# Fitting an antibody to a charged, helical face of an MmcQ/YjbR protein

A surface that mixes acidic, basic and greasy side chains poses a chemical problem. A binder must cover the hydrocarbon while finding partners for any charges it takes out of water. The target here is a bacterial DNA-binding protein of the MmcQ/YjbR family, and the binder is an antibody Fv.

Target sequence: MRSPIARLRRLCLSLPGAWEKVSHGEPTFWTGRKMFASFANAANHHGAGRHAVWCKATPVTQDLLLARSPARYFRPPYVGASGWIGIYLDSDPDWDEVAERLVHAHELAATKKRR

Starting Fv: VH: EVQLVESGGGLIQPGGSLRLSCAASGLNIDLYAMSWVRQAPGKGLEWVSVIRISGKTNYADSVKGRFTISRDNSKNTLYLQMNSLRAEDTAVYYCARRPTPPGSWGQGTLVTVSS VL: DIQMTQSPSSLSASVGDRVTITCQASQDIIIFLNWYQQKPGKAPKLLIYDVAQLHTGVPSRFSGSGSGTDFTFTISSLQPEDIATYYCQQYDKKSETFGQGTRLEIK

Predicted complex (target, then binder):
């Protein structure tokens, strides 16, 4: 199976001001100084042999998506406590849904909350 | 920065055909689901059709069998082929990207179906 | 497919009032629910996505809540520029149906 990173990269880098760097051996995607997504390679022991993307989200969104679709969404290590979601990219993922989550992740990372 | 510009609207008799175009700039339409939404004069918004990233399409029951959504990724353009037009198809037709950040909707093109 | 029942169809309120609009989905759509604002002669603008998340640049007086089939949109303190028609939209997988709309006027 061909790795999904090529499409993920195109999606992430299509977003305003988005840029990429490698962090802990994986591609990560940023806007300004904020990370909004991180690729998780199937060879990574955190991914349990499945390609995935970790996306910025909210605790409420995390709870609801995991409850509805536990086969597709998971709570990633480290950033999961902050409301991030993991989305499995194996076995013909729903790229419409992935694109939607990436756009929202980027928007959350780009948005400054009012004081 | 994202612009969607609809064209191809006009006056047509019942039973006629029109093809609407939506030229995109500031985004690559092959990365997102794209939709057509219409609004009859003085009425609410009505979803018409979507073409998904996979190329799969869905249609509202009111247009199924008569309308065909398509896209040409090399021209970054979305199309709506409308056949067997009826008076109730009279509306402003918008194209839209999913999900919808600023600039994700066009300004619309008017289709008038009248004898 | 999925029907969205929005109410009320119109309402009139004074500046400073709390305004509430509801949408009910014919099926569980969990969080796949957006709210749009449309002013006459203009394309709709996204206000809220995924039930409760404010789109960038949208004032904090706008909010959304709910899950499953019952959703609520609220303007905490109505402003003159909020005169518009408001729509909910579901976008769960196969279709992207809208509510009928709520026309909001200022007294």
């Amino acid at each position: 199976m061909r790795s999904p990173i090529a499409r993920l990269r195109r999606l992430c880098l299509s977003l305003p001001g988005a840029w990429e760097k490698v962090s802990h051996g994986e591609p990560t995607f940023w806007t300004g100084r904020k990370m909004f997504a991180s690729f998780a390679n199937a060879a990574n022991h955190h991914g349990a042999g499945r390609h995935a993307v970790w996306c910025k989200a909210t605790p409420v969104t995390q709870d609801l998506l995991l409850a509805r679709s536990p086969a597709r969404y998971f709570r990633p290590p480290y950033v999961g406590a902050s409301g991030w979601i993991g989305i499995y990219l194996d076995s013909d993922p729903d790229w419409d849904e992935v694109a939607e989550r990436l756009v929202h992740a980027h928007e959350l990372a780009a948005t400054k909350k009012r004081r | 920065e994202v612009q969607l510009v609809e064209s191809g609207g006009g006056l047509i008799q019942p039973g006629g055909s029109l093809r609407l175009s939506c030229a995109a700039s500031g985004l690559n339409i092959d990365l997102y689901a794209m939709s057509w939404v219409r609004q009859a004069p003085g009425k609410g918004l009505e979803w018409v059709s979507v073409i998904r990233i996979s190329g799969k399409t869905n249609y509202a029951d009111s247009v199924k069998g008569r309308f065909t959504i398509s896209r040409d990724n090399s021209k970054n353009t979305l199309y709506l082929q409308m056949n067997s037009l009826r008076a109730e198809d009279t509306a402003v037709y918008y194209c839209a990207r999913r999900p919808t950040p600023p600039g994700s909707w066009g300004q619309g093109t008017l289709v008038t179906v009248s004898s | 497919d999925i029907q969205m029942t929005q109410s009320p169809s119109s309402l009139s309120a004074s500046v400073g009032d709390r305004v509430t609009i509801t949408c009910q989905a014919s099926q569980d759509i969990i969080i796949f629910l957006n709210w749009y604002q449309q002013k006459p002669g203009k394309a709709p603008k996204l206000l809220i996505y995924d039930v409760a998340q404010l789109h960038t640049g949208v004032p904090s007086r706008f909010s959304g809540s709910g899950s499953g089939t019952d959703f609520t949109f609220t303007i905490s303190s109505l402003q003159p520029e909020d005169i518009a028609t408001y729509y909910c939209q579901q976008y769960d997988k196969k279709s992207e149906t809208f509510g009928q709309g709520t026309r909001l006027e200022i007294k």

Every structure and effect described here comes from a computer model's assessment of the interface, and none from experiment. H: and L: mark the antibody's heavy and light chains, and residues without a prefix belong to the target. Numbering runs sequentially along each chain. Each round is built on the running best and compared with it.

## 1. What happens with L:F32→L / L:D50→F?

Prediction: The design is expected to bind worse. In CDR-L2, L:D50 forms a salt bridge with R101 and a hydrogen bond with H104, whereas phenylalanine only leans against H104. Position L:32 grazes the target with either side chain. Depriving R101 of its countercharge is the likelier cause, and the start remains the running best.

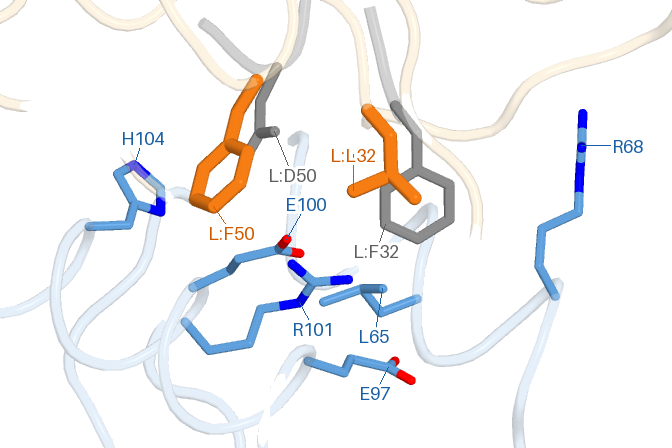
L:D50→F and L:F32→L near R101 and H104, with old side chains in gray, new ones in orange and target residues in blue. Dashes in these pictures mark polar contacts in a single prediction; some don't hold up in repeat predictions, and the text doesn't count them.

## 2. How does H:R97→K / H:P99→L / L:I31→R fare?

Prediction: A large loss, so all three changes are dropped. H:K97 gains a salt bridge to E107, and H:L99 keeps proline's contacts with E100 and V103. L:R31, however, brings charge to the greasy L64/L65 pair and touches only L64. The antibody shifts, and CDR-H1 loses contacts with R10 and L11. No single change can be blamed.

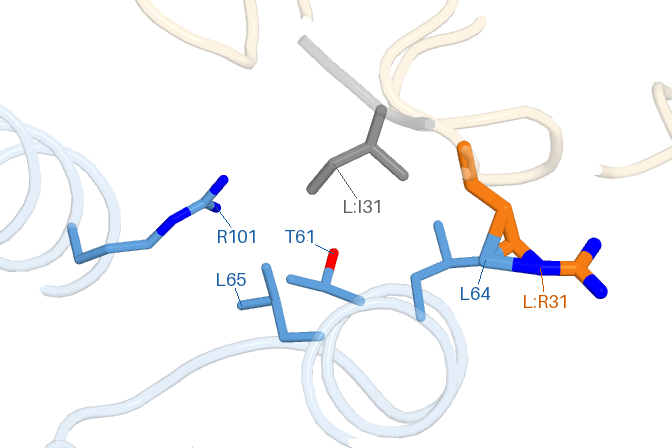
L:I31→R beside L64 and L65.

## 3. What does H:R52→N / L:I30→D do?

Prediction: It underperforms in silico and is set aside. L:D30 adds a salt bridge to R68 and a hydrogen bond to S69. Meanwhile, asparagine in CDR-H2 replaces the salt bridges from H:R52 to D94 and D96 with a hydrogen bond to D96. Giving up a positive charge at this acidic patch may outweigh the new bonds.

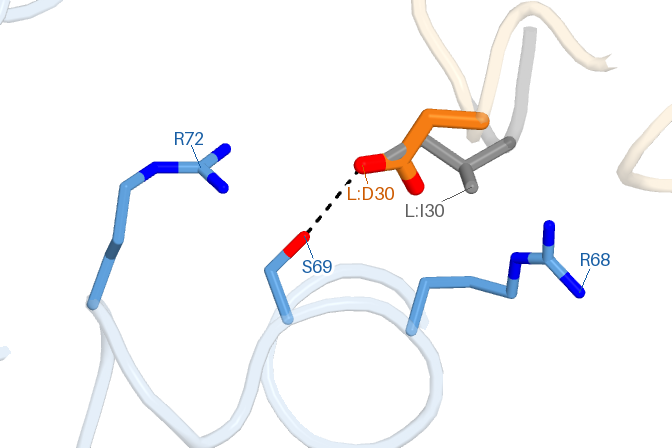
L:I30→D near R68 and S69, with the old binder laid onto the new pose.

## 4. What follows from H:A33→D / L:Y49→L / L:D50→Q?

Prediction: Binding is expected to be far worse, and the start stays in place. H:D33 puts a negative charge close to D96. L:Q50 can hydrogen-bond to R101 but cannot balance its charge, and the framework leucine at L:49 keeps H104 while losing tyrosine's contact with E107. The two electrostatic penalties probably add up.

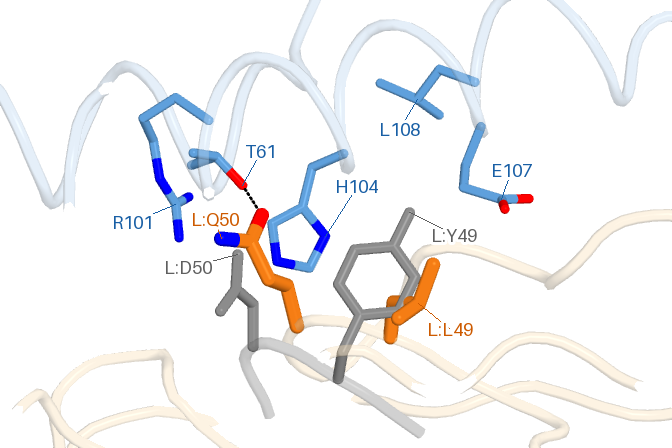
L:D50→Q and L:Y49→L around R101, H104 and E107.

## 5. What is the effect of H:Y32→F / H:P101→L?

Prediction: A gain, and this design becomes the running best. Without its hydroxyl, the CDR-H1 ring gives up a hydrogen bond to S14 and settles against L11. In CDR-H3, proline has no lasting contact, while leucine reaches V103, H104 and E107. Both changes plausibly improve hydrophobic cover, though their shares cannot be separated.

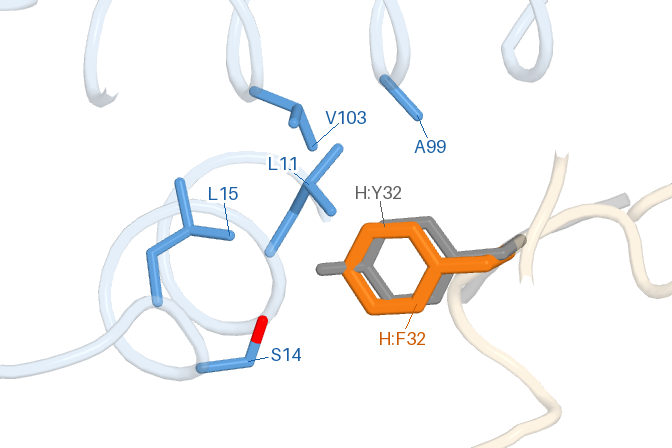
H:Y32→F among L11, S14, A99 and V103.

## 6. How does H:I53→T / L:I31→V / L:F32→Y compare?

Prediction: It outperforms the running best in silico, and all three changes are carried forward. H:T53 gives up isoleucine's nonpolar contacts with W95 and D96, keeps the backbone bond to D96, and adds hydrogen bonds to R7 and D96. L:Y32 turns a glancing contact into a hydrogen bond with E97. L:V31 still covers L64 and L65 and also meets R68. Hydroxyls placed beside charged partners may explain the gain, although some bonds to H104 and E107 disappear.

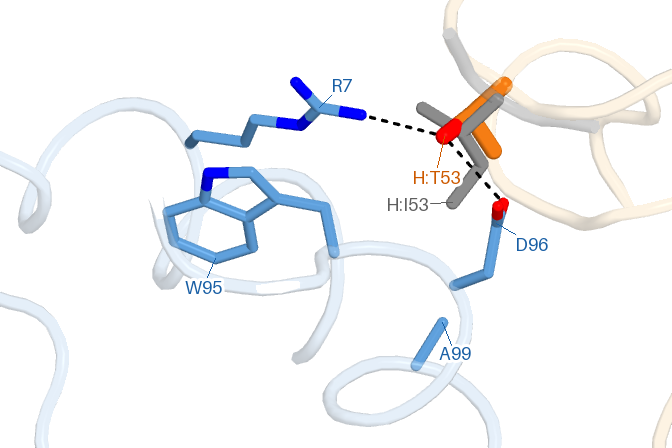
H:I53→T beside R7, W95 and D96.

## 7. What comes of H:N28→T / H:N58→Y / L:Q53→T?

Prediction: No clear change, so the running best stands. Position H:28 only brushes the target, and H:58 makes no lasting contact before or after. The shorter L:T53 loses glutamine's hydrogen bond to T58, which suggests that this bond is dispensable.

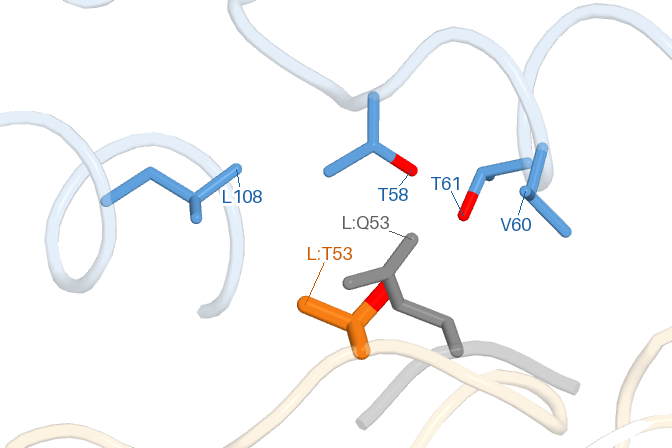
L:Q53→T near T58, T61 and L108.

## 8. Does H:F32→W / L:Y49→I make a difference?

Prediction: Binding is expected to stay about the same, and neither change is kept. Tryptophan retains the contacts with L11, A99 and V103 and extends to L15. Isoleucine rests against H104, as tyrosine does. The hydrophobic patch appears to have room for a larger ring without rewarding it.

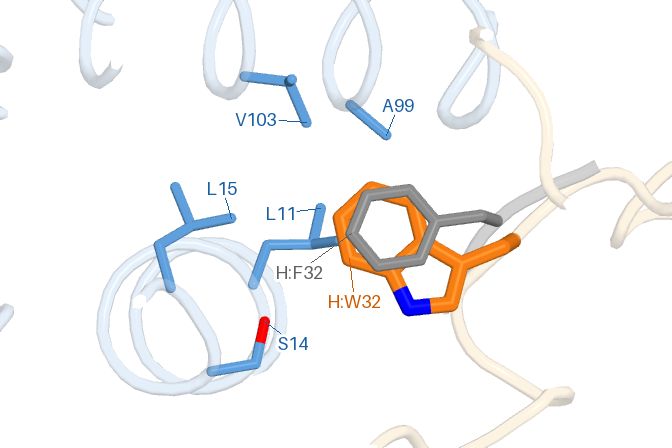
H:F32→W among L11, L15, A99 and V103.

## 9. What happens with H:R97→V / L:Q53→I / L:H55→Y?

Prediction: The design performs comparably in silico and is not adopted. H:V97 loses arginine's contact with V103. L:I53 touches T58 without the hydrogen bond, and L:Y55 lies against E107, which histidine only skims. These small exchanges may cancel, or may each matter little.

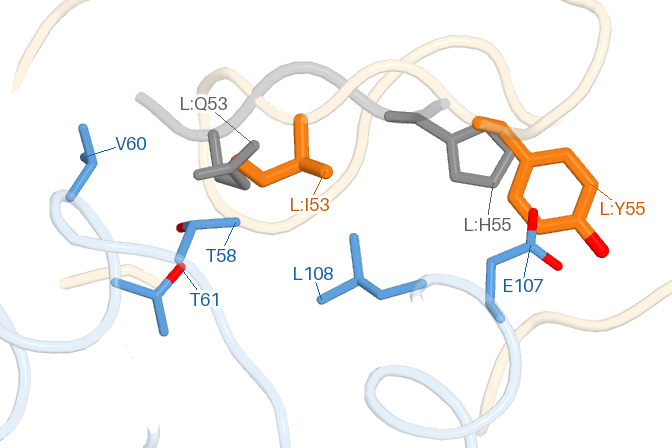
L:Q53→I and L:H55→Y near T58 and E107.

## 10. How does H:R98→H / H:P102→E fare?

Prediction: Neither a gain nor a loss, leaving the running best as it is. H:R98 forms a salt bridge with E100 that histidine does not replace, and H:102 stays clear of the target. An exposed ion pair can be worth little when water serves both partners well, which may be the case here.

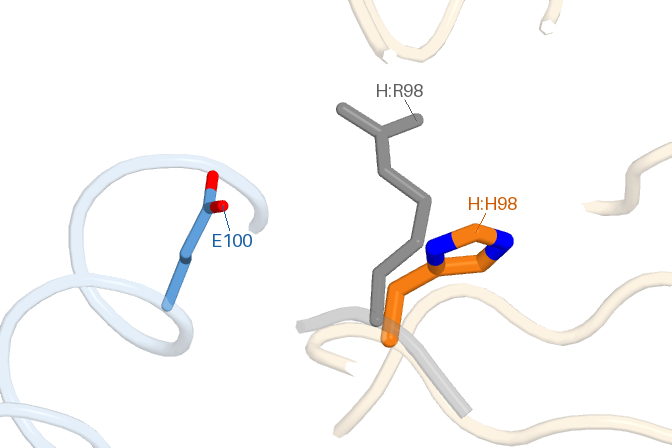
H:R98→H near E100.

## 11. What does H:L31→Y / L:Y32→R / L:D50→E do?

Prediction: The changes are expected to be roughly neutral and are not retained. H:Y31 adds S14 to leucine's contacts with R10 and L11. L:R32 replaces the hydrogen bond to E97 with salt bridges to E97 and E100, while H:D30 and H:R52 lose their own salt bridges. L:E50 preserves the links to T61 and R101. Read alongside rounds 1 and 4, this suggests that negative charge matters more than length at L:50.

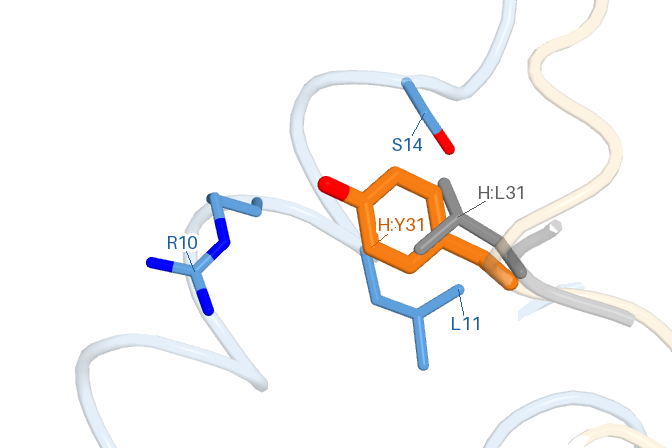
H:L31→Y beside R10, L11 and S14.

## 12. What is the effect of H:L31→R / H:P99→Y / L:Y91→R?

Prediction: The combination is expected to hurt and is discarded. H:R31 brings a positive charge close to R10, whose salt bridge with H:D30 disappears. H:Y99 gains a hydrogen bond to R101 but loses V103, and L:R91 pairs with E97. Repulsion at R10 is a plausible cause, as is replacing the CDR-H3 proline, which also happens in round 2.

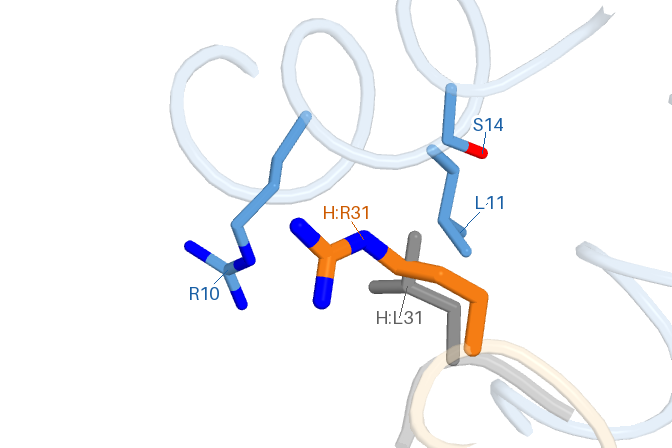
H:L31→R beside R10, L11 and S14.

## 13. How does H:D30→S / H:L31→F / H:R98→S compare?

Prediction: It is level with the running best in silico and does not replace it. The serines remove the salt bridges to R10 and E100, while H:F31 covers R10, L11 and S14. Neither ion pair looks essential, although the ring and new CDR-H3 contacts could be compensating.

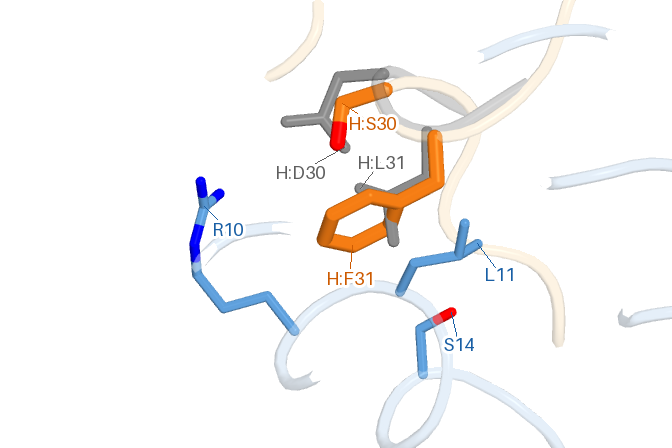
H:L31→F and H:D30→S near R10, L11 and S14.

## 14. What follows from H:D30→W / L:V31→W?

Prediction: Little change in expected binding, and the running best is unaltered. Neither tryptophan makes a lasting contact, so H:30 loses R10 and L:31 loses L64, L65 and R68. Other light-chain contacts form, including one from L:D50 to L64, but the contacts do not fully explain why the losses cost so little.

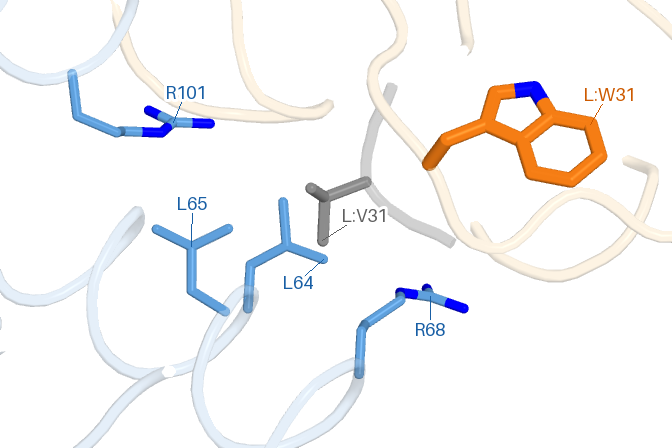
L:V31→W near L64, L65 and R68.

## 15. What comes of H:D30→N / H:F32→W / H:R52→D?

Prediction: The design is predicted to bind worse and is dropped. H:D52 faces D96 with a like charge where arginine makes a salt bridge, and the pose moves. H:N30 loses R10, and H:W32 touches L15 instead of L11. Since other rounds tolerate both this tryptophan and the removal of H:D30, the charge reversal is the main suspect.

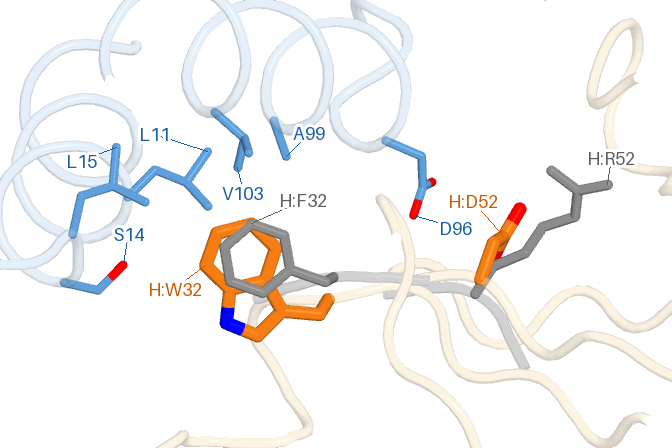
H:F32→W and H:R52→D, with L11, L15, V103 and D96.

## 16. Does H:T53→S / L:I30→V make a difference?

Prediction: The pair is expected neither to help nor to hurt, and is not kept. Serine reproduces threonine's hydrogen bonds to R7 and D96, and valine still lies against R68. The hydroxyl at H:53 therefore seems more relevant than the methyl group.

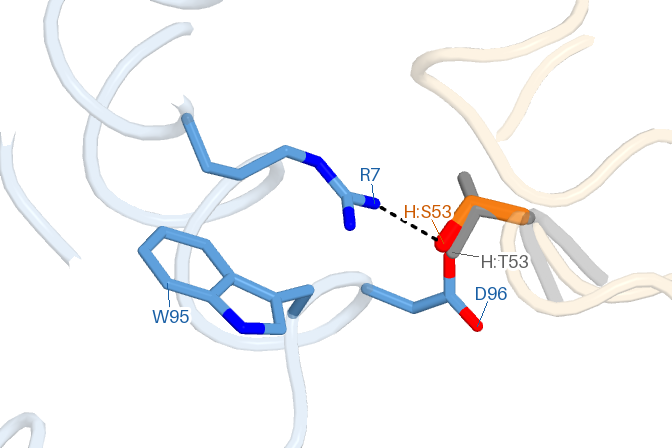
H:T53→S beside R7, W95 and D96.

## 17. What happens with L:A52→Y / L:Y91→H?

Prediction: An essentially equal result in silico, so the running best carries on. Tyrosine in CDR-L2 spreads over V60 and L64, where alanine just reaches V60. Either ring at L:91 only grazes E100. Extra cover at this edge of the site brings no evident benefit.

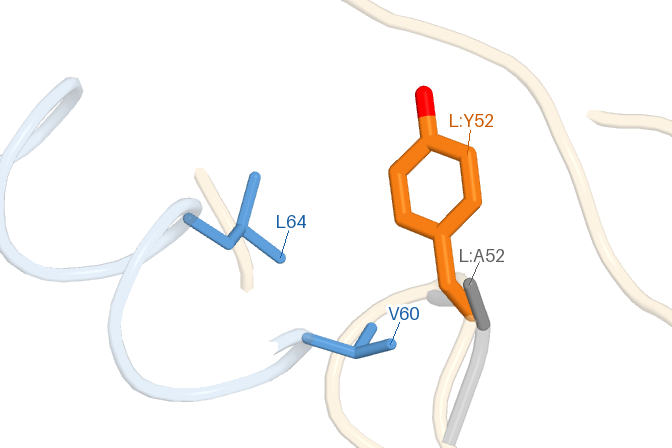
L:A52→Y beside V60 and L64.

## 18. How does L:Y49→R / L:T56→P fare?

Prediction: No appreciable gain or loss, and the changes are not adopted. L:R49 keeps H104, reaches V103 and forms a salt bridge with E107. L:P56 lies against E107, which threonine only brushes. The antibody shifts and loses heavy-chain contacts with D96, E100 and V103, possibly offsetting the new ones.

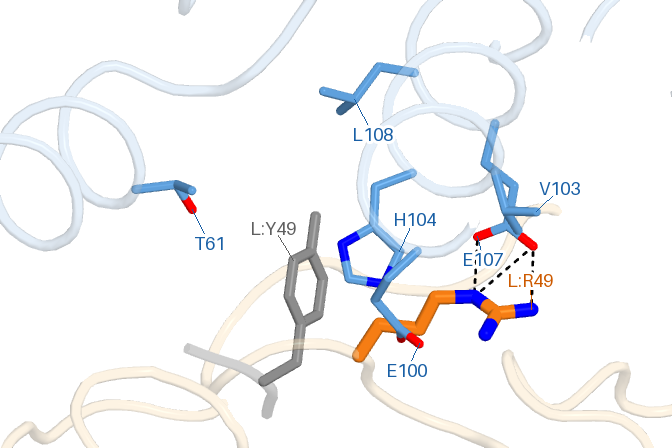
L:Y49→R near V103, H104 and E107.

## Which design comes out best?

The best is the design from round 6, carrying H:Y32→F / H:I53→T / H:P101→L / L:I31→V / L:F32→Y. It is predicted to bind better than the start, and its interface is modelled with confidence.

Final Fv: VH: EVQLVESGGGLIQPGGSLRLSCAASGLNIDLFAMSWVRQAPGKGLEWVSVIRTSGKTNYADSVKGRFTISRDNSKNTLYLQMNSLRAEDTAVYYCARRPTLPGSWGQGTLVTVSS VL: DIQMTQSPSSLSASVGDRVTITCQASQDIIVYLNWYQQKPGKAPKLLIYDVAQLHTGVPSRFSGSGSGTDFTFTISSLQPEDIATYYCQQYDKKSETFGQGTRLEIK

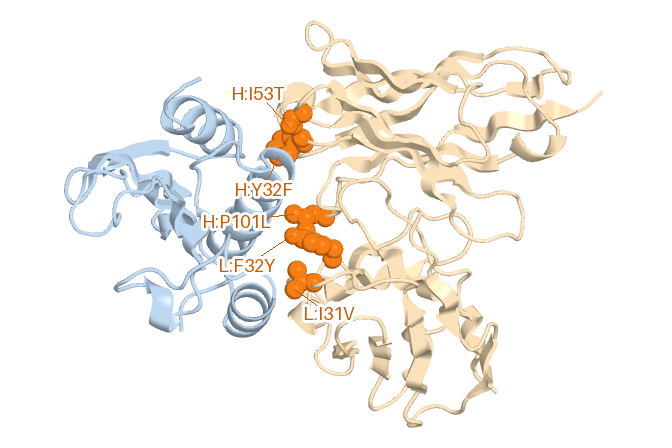
The whole final complex, with the target in pale blue, the binder in pale orange and side chains that differ from the start as orange spheres.

## What does this target want from a binder?

The predictions favor hydrophobic cover over L11, A99 and V103, supplied by an aromatic ring at H:32 and leucine at H:101. Around that patch, they favor a small hydroxyl side chain at H:53 for R7 and D96, arginine at H:52 facing D96, an acid at L:50 for R101, and a hydrogen-bond donor at L:32 for E97. Valine at L:31 suits L64 and L65, although that contact can be lost without a predicted cost. Because the changes come in groups, these individual roles remain inferences.

The predictions argue against acids at H:33 or H:52 beside D96, a positive charge at H:31 beside R10, and removing the charge at L:50. Arginine at L:31 and replacements for H:P99 also appear only in designs that underperform in silico. The salt bridges from H:D30 and H:R98 seem optional, and extra bulk at the edges of the site brings no predicted gain.